The target is an AbiEi antitoxin C-terminal domain-containing protein from Bacteroidota.

Target sequence: MRMNEQTLRQQILSSENDTIFFRNDFPQYHPESVGRILTDLTEKGELVRISSGIYVKPRMSRFGPIMPSIEHIVKAISIRDKAQILPSGETALNALGLSTQVPMSYSFLTTGSARKLAIGKRQVTLKRGVPRNFAYKTQLIALIVQALRCLGEPNVSPKELEQIQRLVIKESDRQALICDVQIMPGWMKKIIKPMIK

Starting nanobody, numbered sequentially along its chain: EVQLQASGGGLVQAGGSLRLSCAASGSIRKIIQMAWYRQSPGKERELVAKSLFGLTTYADSVKGRFTISNDAAKNTVDLQMNSLKPEDTAVYYCNADVRATRGGPTINLDVWGQGTQVTVSS

Here is the predicted structure of the unmutated complex.
């Protein structure tokens, strides 16, 4: 049974702020009607289009829309794509607290579809990763590998090692951590293995 | 300087729900990792849930029942606990690894909140 366009419009408008809508979330409506309504609500400022077929209902302030965090948006996309997402490059450095710079361009690896997102002035790129990027049992080691690769072996500082150690010590899944270290690249394994009791 | 305040604990019947909240205060630039731990009498403290750059991890015993989330506007990290069981009875602690500073070099800190008691009756 198809619902009328006014019902779809009200469903979207009544949704909680920070809700992320995918065009394909409305199979009970004609696809052309869904596209028309999403476009109309975006033109009226009720939604923000962040990529093809992906829209956000922002929080509104007297200074304009307030977008949810990159972490929130990327998490929602990963759930919808049934995909794993992993910060890469300088995004991984930032995620682990190894960088003080706030990037305007964010990079992630995904097991799902490659995507480019525009979130305000910031760009977010999801690139398809290779299987070994996602072979780690702990999210922590997967991130450390990306961060260390970005830094390069000769450039890893004592301050960065201290922060990595703080996070490694707190990893509760000790068995998974031990397994993950064994499959790290050799030079990274030499760095991380002493941090594991 | 940086402090975490856990709240929301209490007594609840099995099958009920509670929402724990952890409010962070001080000169915080960024929260790198947030976590909830719990400790039952006679047991070691165990991880319940953590969030590292939005990547969540849950203990097997709570998967599907508990949800960790944050609210940047309120500077809080919450643990929504549904379908509570007597086995969930424990003191719950929030924890964060944060980047903090006030105009000088940034430092990374491991911060723990005071515990909040959760008791689930049969």
């Amino acid at each position: 049974m198809r619902m009328n366009e006014q019902t779809l419009r009200q469903q979207i408008l009544s949704s909680e702020n920070d809700t992320i809508f995918f065009r394909n979330d409305f199979p009970q409506y004609h696809p052309e009607s869904v596209g028309r309504i999403l476009t109309d609500l975006t033109e009226k400022g009720e939604l923000v289009r962040i990529s093809s077929g992906i829209y956000v209902k922002p929080r509104m302030s007297r200074f304009g829309p307030i977008m949810p965090s990159i972490e929130h948006i990327v998490k929602a996309i990963s759930i919808r794509d049934k995909a794993q997402i992993l910060p890469s490059g300088e995004t991984a450095l930032n995620a682990l607290g190894l960088s003080t710079q706030v990037p305007m361009s964010y990079s992630f690896l995904t097991t799902g579809s490659a995507r480019k997102l525009a979130i305000g002035k910031r760009q977010v790129t999801l690139k398809r990763g290779v299987p070994r990027n996602f072979a780690y049992k702990t999210q922590l080691i997967a991130l450390i590998v990306q961060a260390l690769r970005c830094l390069g072996e000769p450039n890893v500082s004592p301050k960065e090692l201290e922060q990595i150690q703080r996070l490694v010590i707190k990893e509760s899944d000790r068995q998974a951590l031990i397994c993950d270290v064994q499959i790290m690249p050799g030079w990274m394994k030499k760095i991380i293995k002493p941090m594991i009791k | 300087e940086v402090q975490l305040q856990a709240s929301g604990g209490g007594l609840v019947q099995a099958g009920g729900s509670l929402r724990l909240s952890c409010a962070a205060s001080g000169s915080i630039r960024k929260i790198i990792q947030m976590a909830w731990y719990r400790q039952s009498p006679g047991k070691e403290r165990e991880l319940v849930a953590k969030s590292l750059f939005g990547l969540t991890t849950y203990a097997d015993s709570v998967k599907g029942r508990f949800t960790i989330s944050n609210d940047a506007a309120k500077n809080t990290v919450d643990l929504q606990m549904n379908s509570l069981k007597p086995e969930d009875t424990a003191v719950y602690y929030c924890n964060a690894d944060v980047r903090a500073t006030r105009g000088g070099p940034t430092i990374n800190l491991d911060v723990w909140g005071q515990g909040t008691q959760v008791t689930v009756s049969s």

Nothing here was measured in a laboratory: all structures and all effects on binding are computed predictions.

What happens when the starting nanobody takes I32V+R99M, in CDR1 and CDR3?

Result: Predicted affinity rises, and this variant becomes the current lead. Valine, one carbon smaller than isoleucine, still rests against target L96 and G97. At binder position 99, arginine hydrogen-bonded to the backbone of target G97. Methionine gives up that bond but lies against both G97 and T100 of the target. An uncharged, flexible side chain may suit this loop, although the two mutations cannot be credited separately.

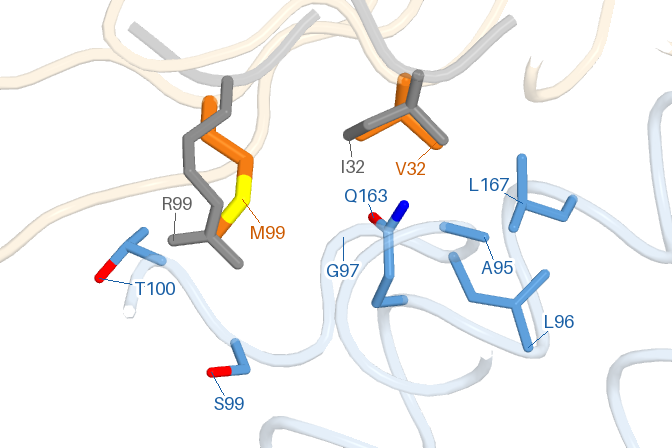
I32V+R99M near target L96, G97 and T100, with old side chains in gray, new ones in orange and target residues in blue. Only one of the repeated predictions is pictured each time, with dashes for its possible hydrogen bonds; the text follows the consensus of the predictions, so the two can differ.

How does N108H, in CDR3, compare with the current lead?

Result: It raises predicted affinity and is carried forward. The asparagine touched and hydrogen-bonded to target Q163. Histidine does both and also packs against target G97 and R166, while binder T106 loses contact with target T100. The likely advantage is that the ring covers more surface while still offering a nitrogen for the hydrogen bond.

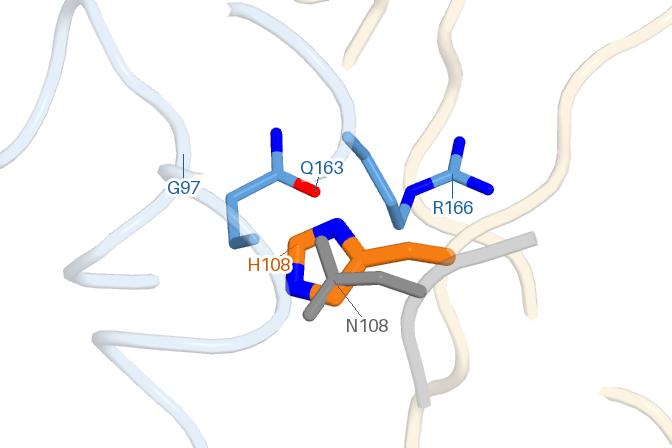
N108H with target G97, Q163 and R166.

What if D97N removes a negative charge from CDR3?

Result: Predicted affinity falls, so the lead keeps its aspartate. Binder D97 formed a salt bridge with target R166, hydrogen-bonded to Q163 and touched L167. The variant docks differently, with N97 against target H72. Losing the salt bridge may have unsettled the original arrangement, but with the whole pose changed, the drop is hard to assign to one contact.

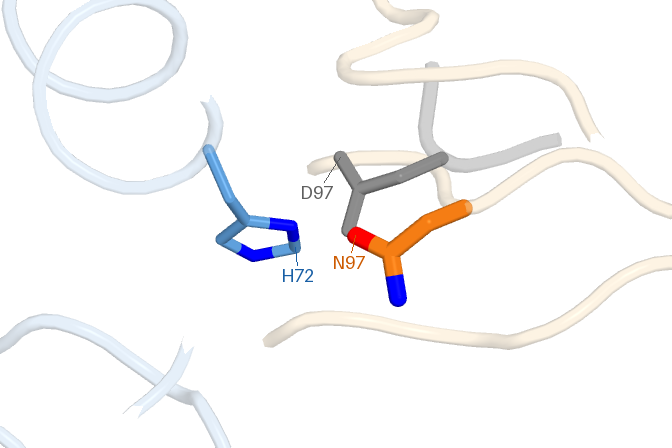
D97N beside target H72, with the old binder overlaid on the new pose.

Does T56L, a hydrophobic replacement in CDR2, make a difference?

Result: Predicted affinity holds level, and the mutation is left behind. Binder T56 hydrogen-bonded to target Q139 through its backbone. With leucine that bond is no longer seen, and the residue only grazes target K75 and Q139. It appears to find no hydrophobic surface to bury itself against.

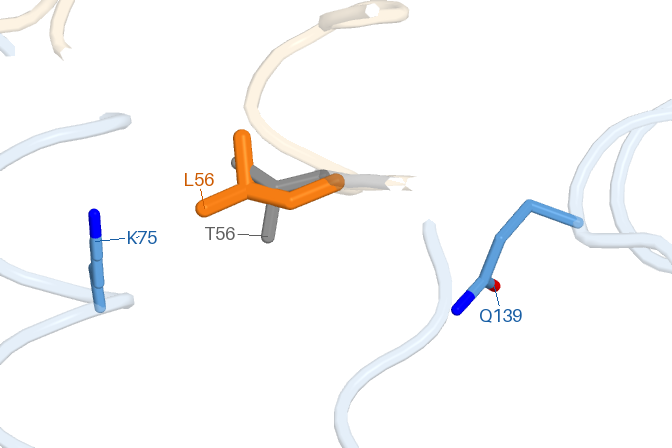
T56L with target K75 and Q139.

What comes of L52I, which moves the branch point of a CDR2 side chain?

Result: Predicted affinity rises, making this the current lead. Leucine lay against target L96, L140 and L143, whereas isoleucine keeps only L143. Elsewhere, binder D110 gains packing against target K170. The local contacts do not explain the improvement. Isoleucine branches closer to the backbone, which might subtly change how the loop sits.

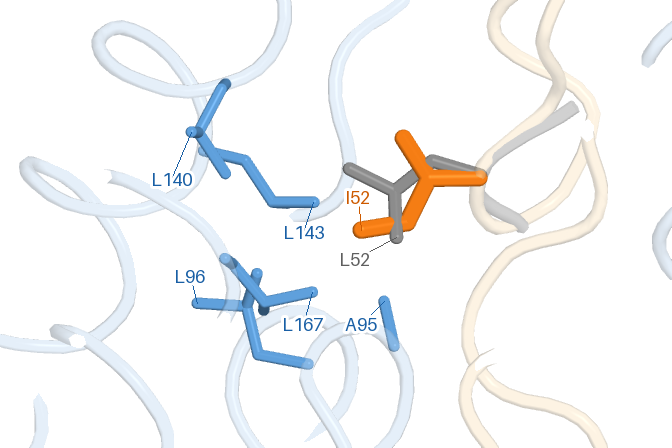
L52I among target L96, L140 and L143.

How does the lead respond to F53S+G54V in CDR2, together with D97N in CDR3 (F53S+G54V+D97N)?

Result: Predicted affinity goes up, and all three mutations enter the lead. Binder F53 covered target E71, P87, T91, A95, Y106 and F108, a patch that serine only skims. Next door, where glycine made little contact, V54 now packs against target E71, V74, I85, P87 and F108. The hydrophobic role thus seems to pass from one position to its neighbor. Binder L55 also gains target L143, and binder T57 hydrogen-bonds to target Q139, while binder D110 loses its packing on target K170.

This time N97 keeps the aspartate's contacts with target Q163 and L167, though not the salt bridge to R166. D97N was unfavorable alone in an earlier lead, so either its effect depends on context or the CDR2 changes outweigh its cost.

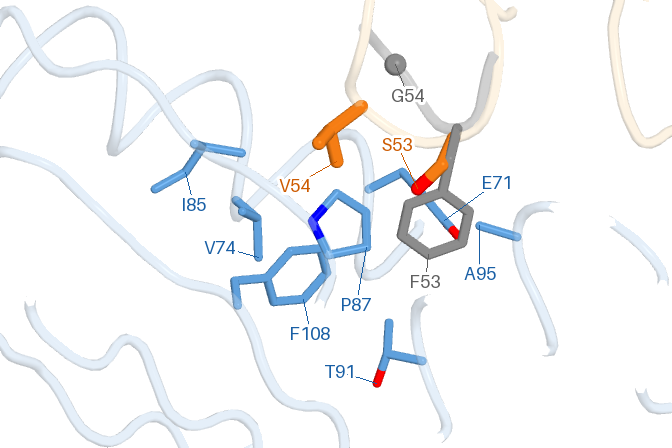
F53S+G54V with target E71, V74, I85, P87, A95 and F108.

What does the smaller polar side chain of N95S do in CDR3?

Result: Predicted affinity barely moves, and the lead retains N95. The asparagine only brushed target K170, while serine hydrogen-bonds to it. Binder D110 gains a salt bridge with target R166, but binder H108 stops packing against that arginine. These exchanges may roughly cancel, and hydrogen bonds to flexible lysines often add little because water competes for them.

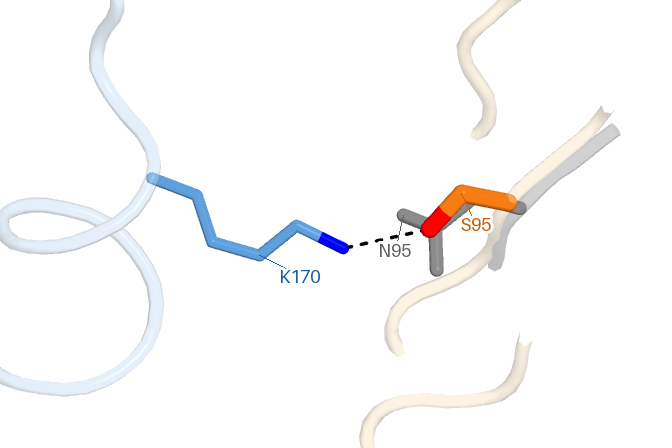
N95S beside target K170.

What about R29Y+N97S, in CDR1 and CDR3?

Result: There is no clear change in predicted affinity, and neither mutation is kept. Tyrosine touches target T100 as the arginine did and adds a hydrogen bond to its backbone. The shorter S97 scarcely reaches target Q163 and L167, both of which N97 engaged. Binder L55 gains target L86 and binder N95 bonds to target K170, but binder M99 leaves target T100 and binder H108 loses a bond to the backbone of target G97. Gains may be offsetting losses.

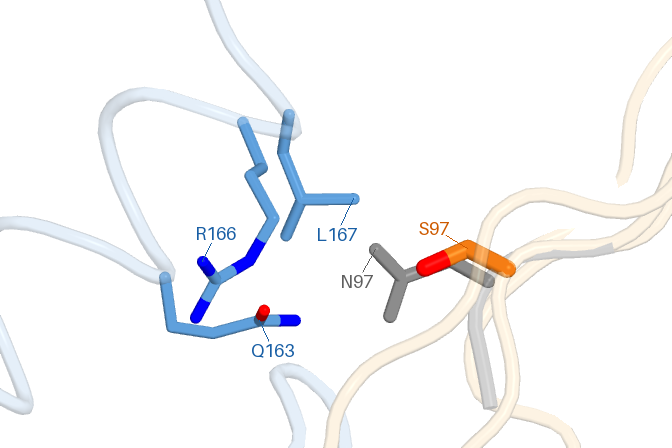
N97S with target Q163, R166 and L167.

Does it matter if V32I restores the original residue in CDR1?

Result: Predicted affinity stays about the same, so valine remains. In the current lead V32 touches target L96 and L167. Isoleucine touches L96 and G97 instead, and binder K30 gains a hydrogen bond to the backbone of target N94. Either branched hydrophobic residue seems to fit. This suggests that R99M drove the first improvement, though the surrounding design has since changed.

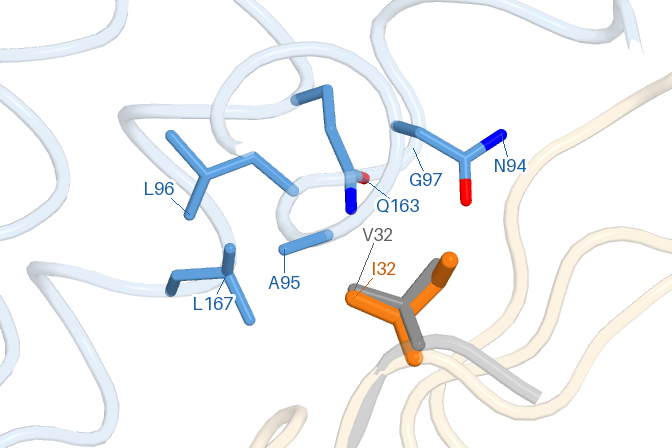
V32I with target L96, G97 and L167.

What follows when N95D+D110G relocates a negative charge within CDR3?

Result: Predicted affinity falls sharply, and the variant is dropped. The new D95 forms a salt bridge with target K170, while glycine removes the one that D110 made. Binder N97 switches its hydrogen bond from target Q163 to K170, binder Q33 loses target L167, and framework residue L47 loses target S172. Binder K30 gains a bond to the backbone of target N94.

Pairing the same lysine from another position evidently does not compensate. Glycine may also loosen the loop, but neither mutation was tried alone.

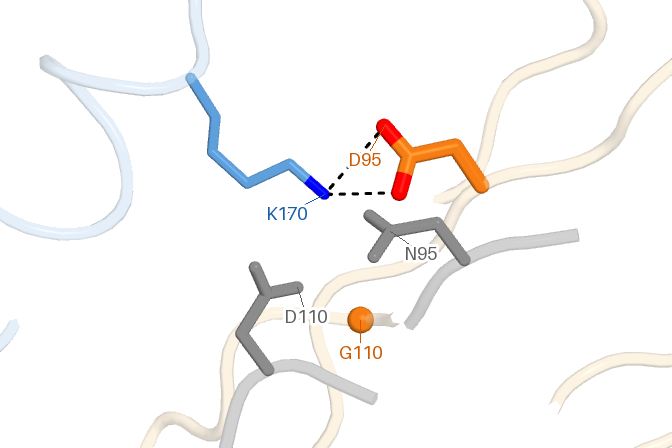
N95D+D110G around target K170.

How does R29L fare, exchanging a charged CDR1 residue for a hydrophobic one?

Result: Predicted affinity is essentially unchanged, and the lead keeps R29. The arginine lay against target T100, whereas leucine makes no lasting contact with the target. Binder T106 picks up a backbone hydrogen bond to target K159. The arginine's contact appears to contribute little.

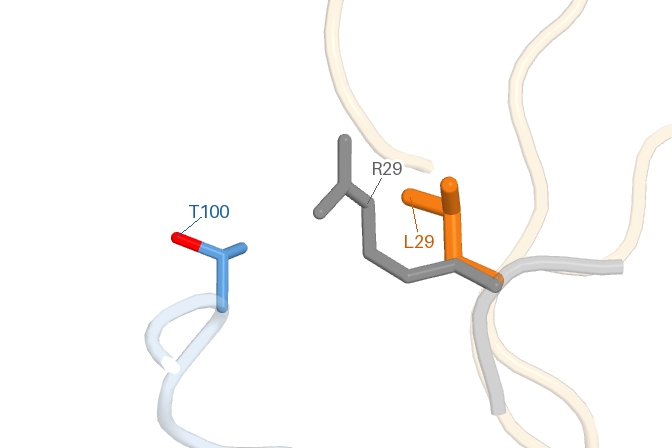
R29L near target T100.

What is the effect of K50L+S53Q, both in CDR2?

Result: The pair lowers predicted affinity and is not adopted. Leucine cannot replace the salt bridge between binder K50 and target E171, and it finds no stable contact of its own. Glutamine reaches further than serine, packing against target E71, A95 and F108. Binder V32 gains target G97 and binder V54 gains target K75, but binder I52 leaves target L143 and binder T56 loses its bond to target Q139. The missing charge pair is a plausible cause, though the larger residue at 53 could also be shifting the loop.

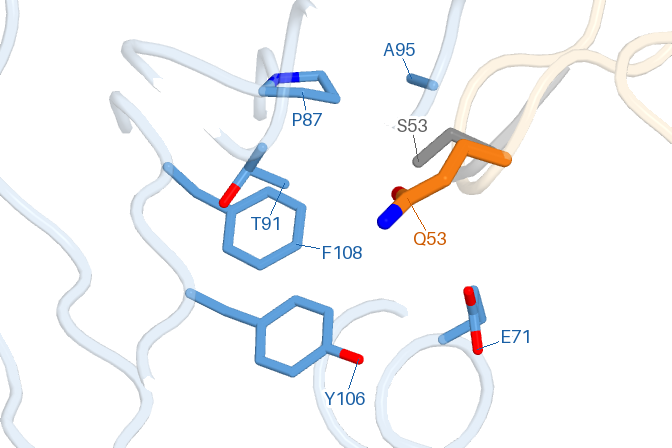
S53Q with target E71, A95 and F108.

And if R29F puts an aromatic ring in CDR1?

Result: Predicted affinity remains level, leaving the lead as it is. Phenylalanine takes over the arginine's contact with target T100. Binder M99 loses that same threonine, and binder T106 gains a backbone bond to target K159. With leucine also neutral, and tyrosine part of a neutral pair, position 29 looks tolerant.

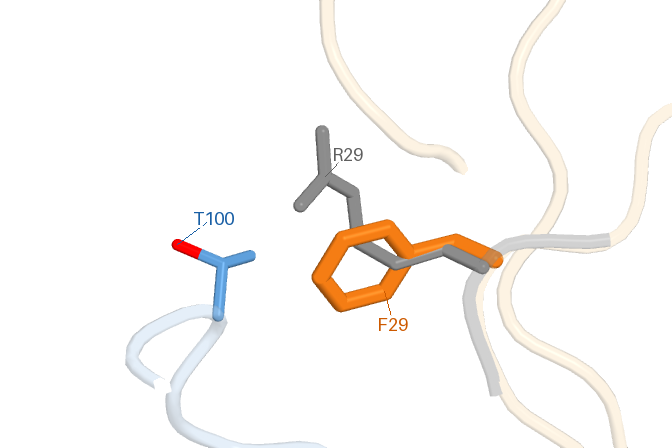
R29F beside target T100.

What does T106I change in CDR3?

Result: It makes no clear difference to predicted affinity and is not retained. Binder T106 hardly reached target T100, and the larger isoleucine does pack against it. The added contact may bury too little surface to matter.

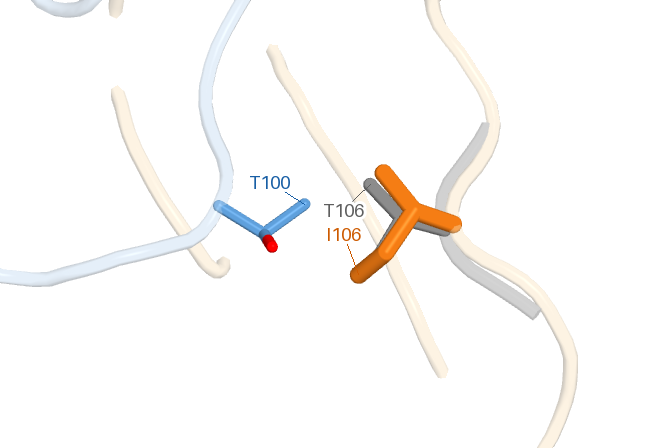
T106I beside target T100.

How does I52L+L55I+N95H, spanning CDR2 and CDR3, compare?

Result: Predicted affinity comes out about even, so the current lead stands. Binder L52 touches target A95 and L167 in place of L143. Binder I55 keeps target Q139 and L143 but loses P87, and H95 packs against target K170, which the asparagine only brushed. Binder D71 and D110 gain salt bridges to target R59 and R166, respectively. Meanwhile, binder T56 and T57 lose their bonds to target Q139, and binder H108 leaves target R166.

Reversing L52I carries no evident cost in this company. The other mutations may compensate, or isoleucine's advantage may depend on its surroundings.

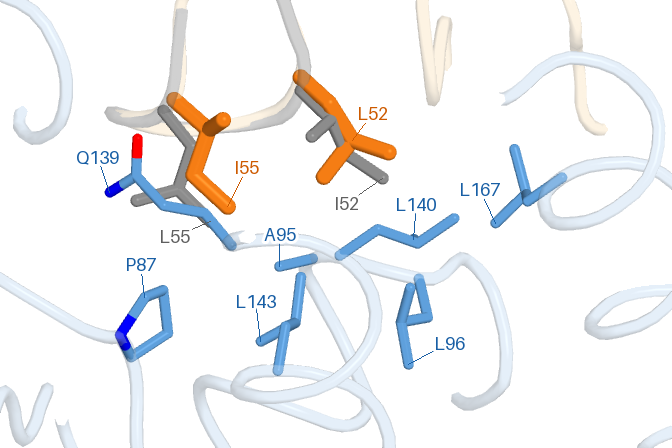
I52L+L55I with target P87, A95, Q139, L143 and L167.

Where does K30F+K50R+L55I, in CDR1 and CDR2, take the design?

Result: Predicted affinity falls steeply, and none of the three is kept. Binder K30 hydrogen-bonded to target N94 and packed against N94 and A95. Phenylalanine cannot make that side-chain bond and touches target G97 instead. R50 preserves the salt bridge to target E171, and I55 keeps the leucine's contacts with target P87, Q139 and L143. Binder R29 gains a bond to the backbone of target T100, but binder L47, I52 and T56 lose their contacts with target S172, L143 and Q139, respectively.

K30F is the natural suspect, since the other two preserve their interactions, but the bulkier arginine could also be displacing its neighbors.

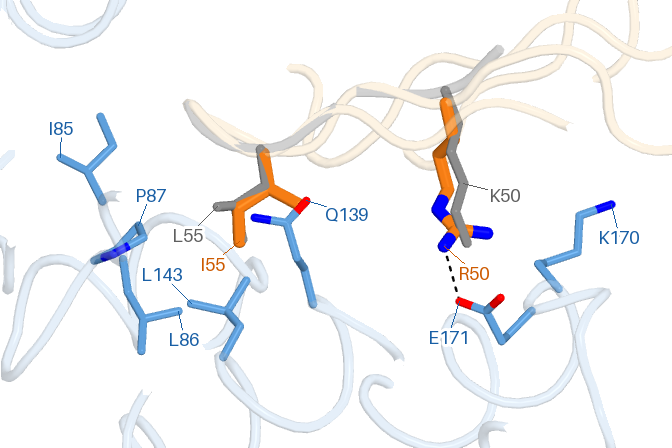
L55I+K50R with target P87, Q139, L143 and E171.

What happens with I52Y+T56I+M99L, in CDR2 and CDR3?

Result: A large fall in predicted affinity rules this variant out. In the lead, binder I52 touches target L143, the backbone of binder T56 bonds to target Q139, and binder M99 lies against target G97 and T100. The variant has no reliably predicted pose, so its contacts cannot be interpreted. Tyrosine may be too large for a site that accepts leucine and isoleucine, but the other mutations could share responsibility.

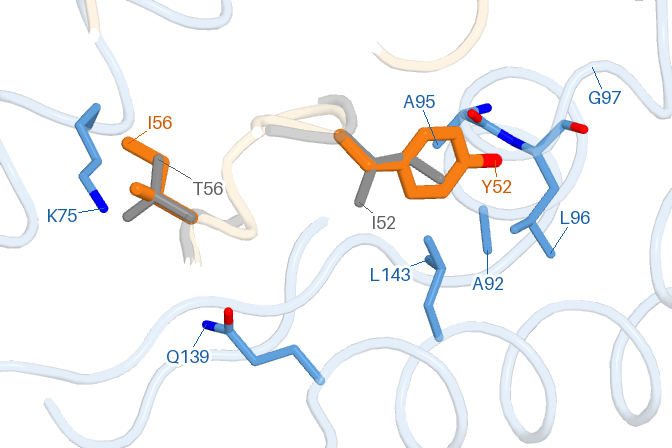
I52Y+T56I overlaid on the earlier design's pose, near target K75, L96, Q139 and L143.

The best design overall is the current lead, carrying I32V+L52I+F53S+G54V+D97N+R99M+N108H. Its predicted affinity is far above that of the starting nanobody, and its interface is modelled with confidence.

Final sequence: EVQLQASGGGLVQAGGSLRLSCAASGSIRKIVQMAWYRQSPGKERELVAKSISVLTTYADSVKGRFTISNDAAKNTVDLQMNSLKPEDTAVYYCNANVMATRGGPTIHLDVWGQGTQVTVSS

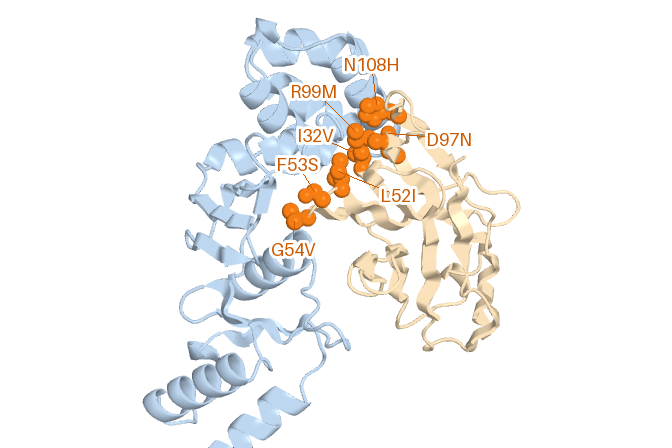
The final complex, with the target in pale blue, the binder in pale orange and side chains that differ from the start as orange spheres.

Against this target, the predictions favor compact hydrophobic side chains in CDR2: valine at binder position 54 against target V74, I85, P87 and F108, with a small serine beside it at 53, and isoleucine or leucine at 52 and 55, near target L143. Valine or isoleucine suits binder position 32, against target L96. In CDR3 they favor methionine at 99, along target G97 and T100, and histidine at 108, reaching target G97, Q163 and R166.

The best design also keeps several polar contacts: binder K30 with target N94, binder K50 with target E171, binder D110 with target K170, binder T56 and T57 with target Q139, and binder N97 with target Q163. The predictions argue against removing the charges at 30, 50 and 110 or placing a large aromatic at 52, although each warning comes from a variant with several mutations. Binder position 97 needs care, because asparagine there was favorable only as part of a combination. The replacements tried at binder positions 29, 56, 95 and 106 bring no predicted gain, even when they add a contact.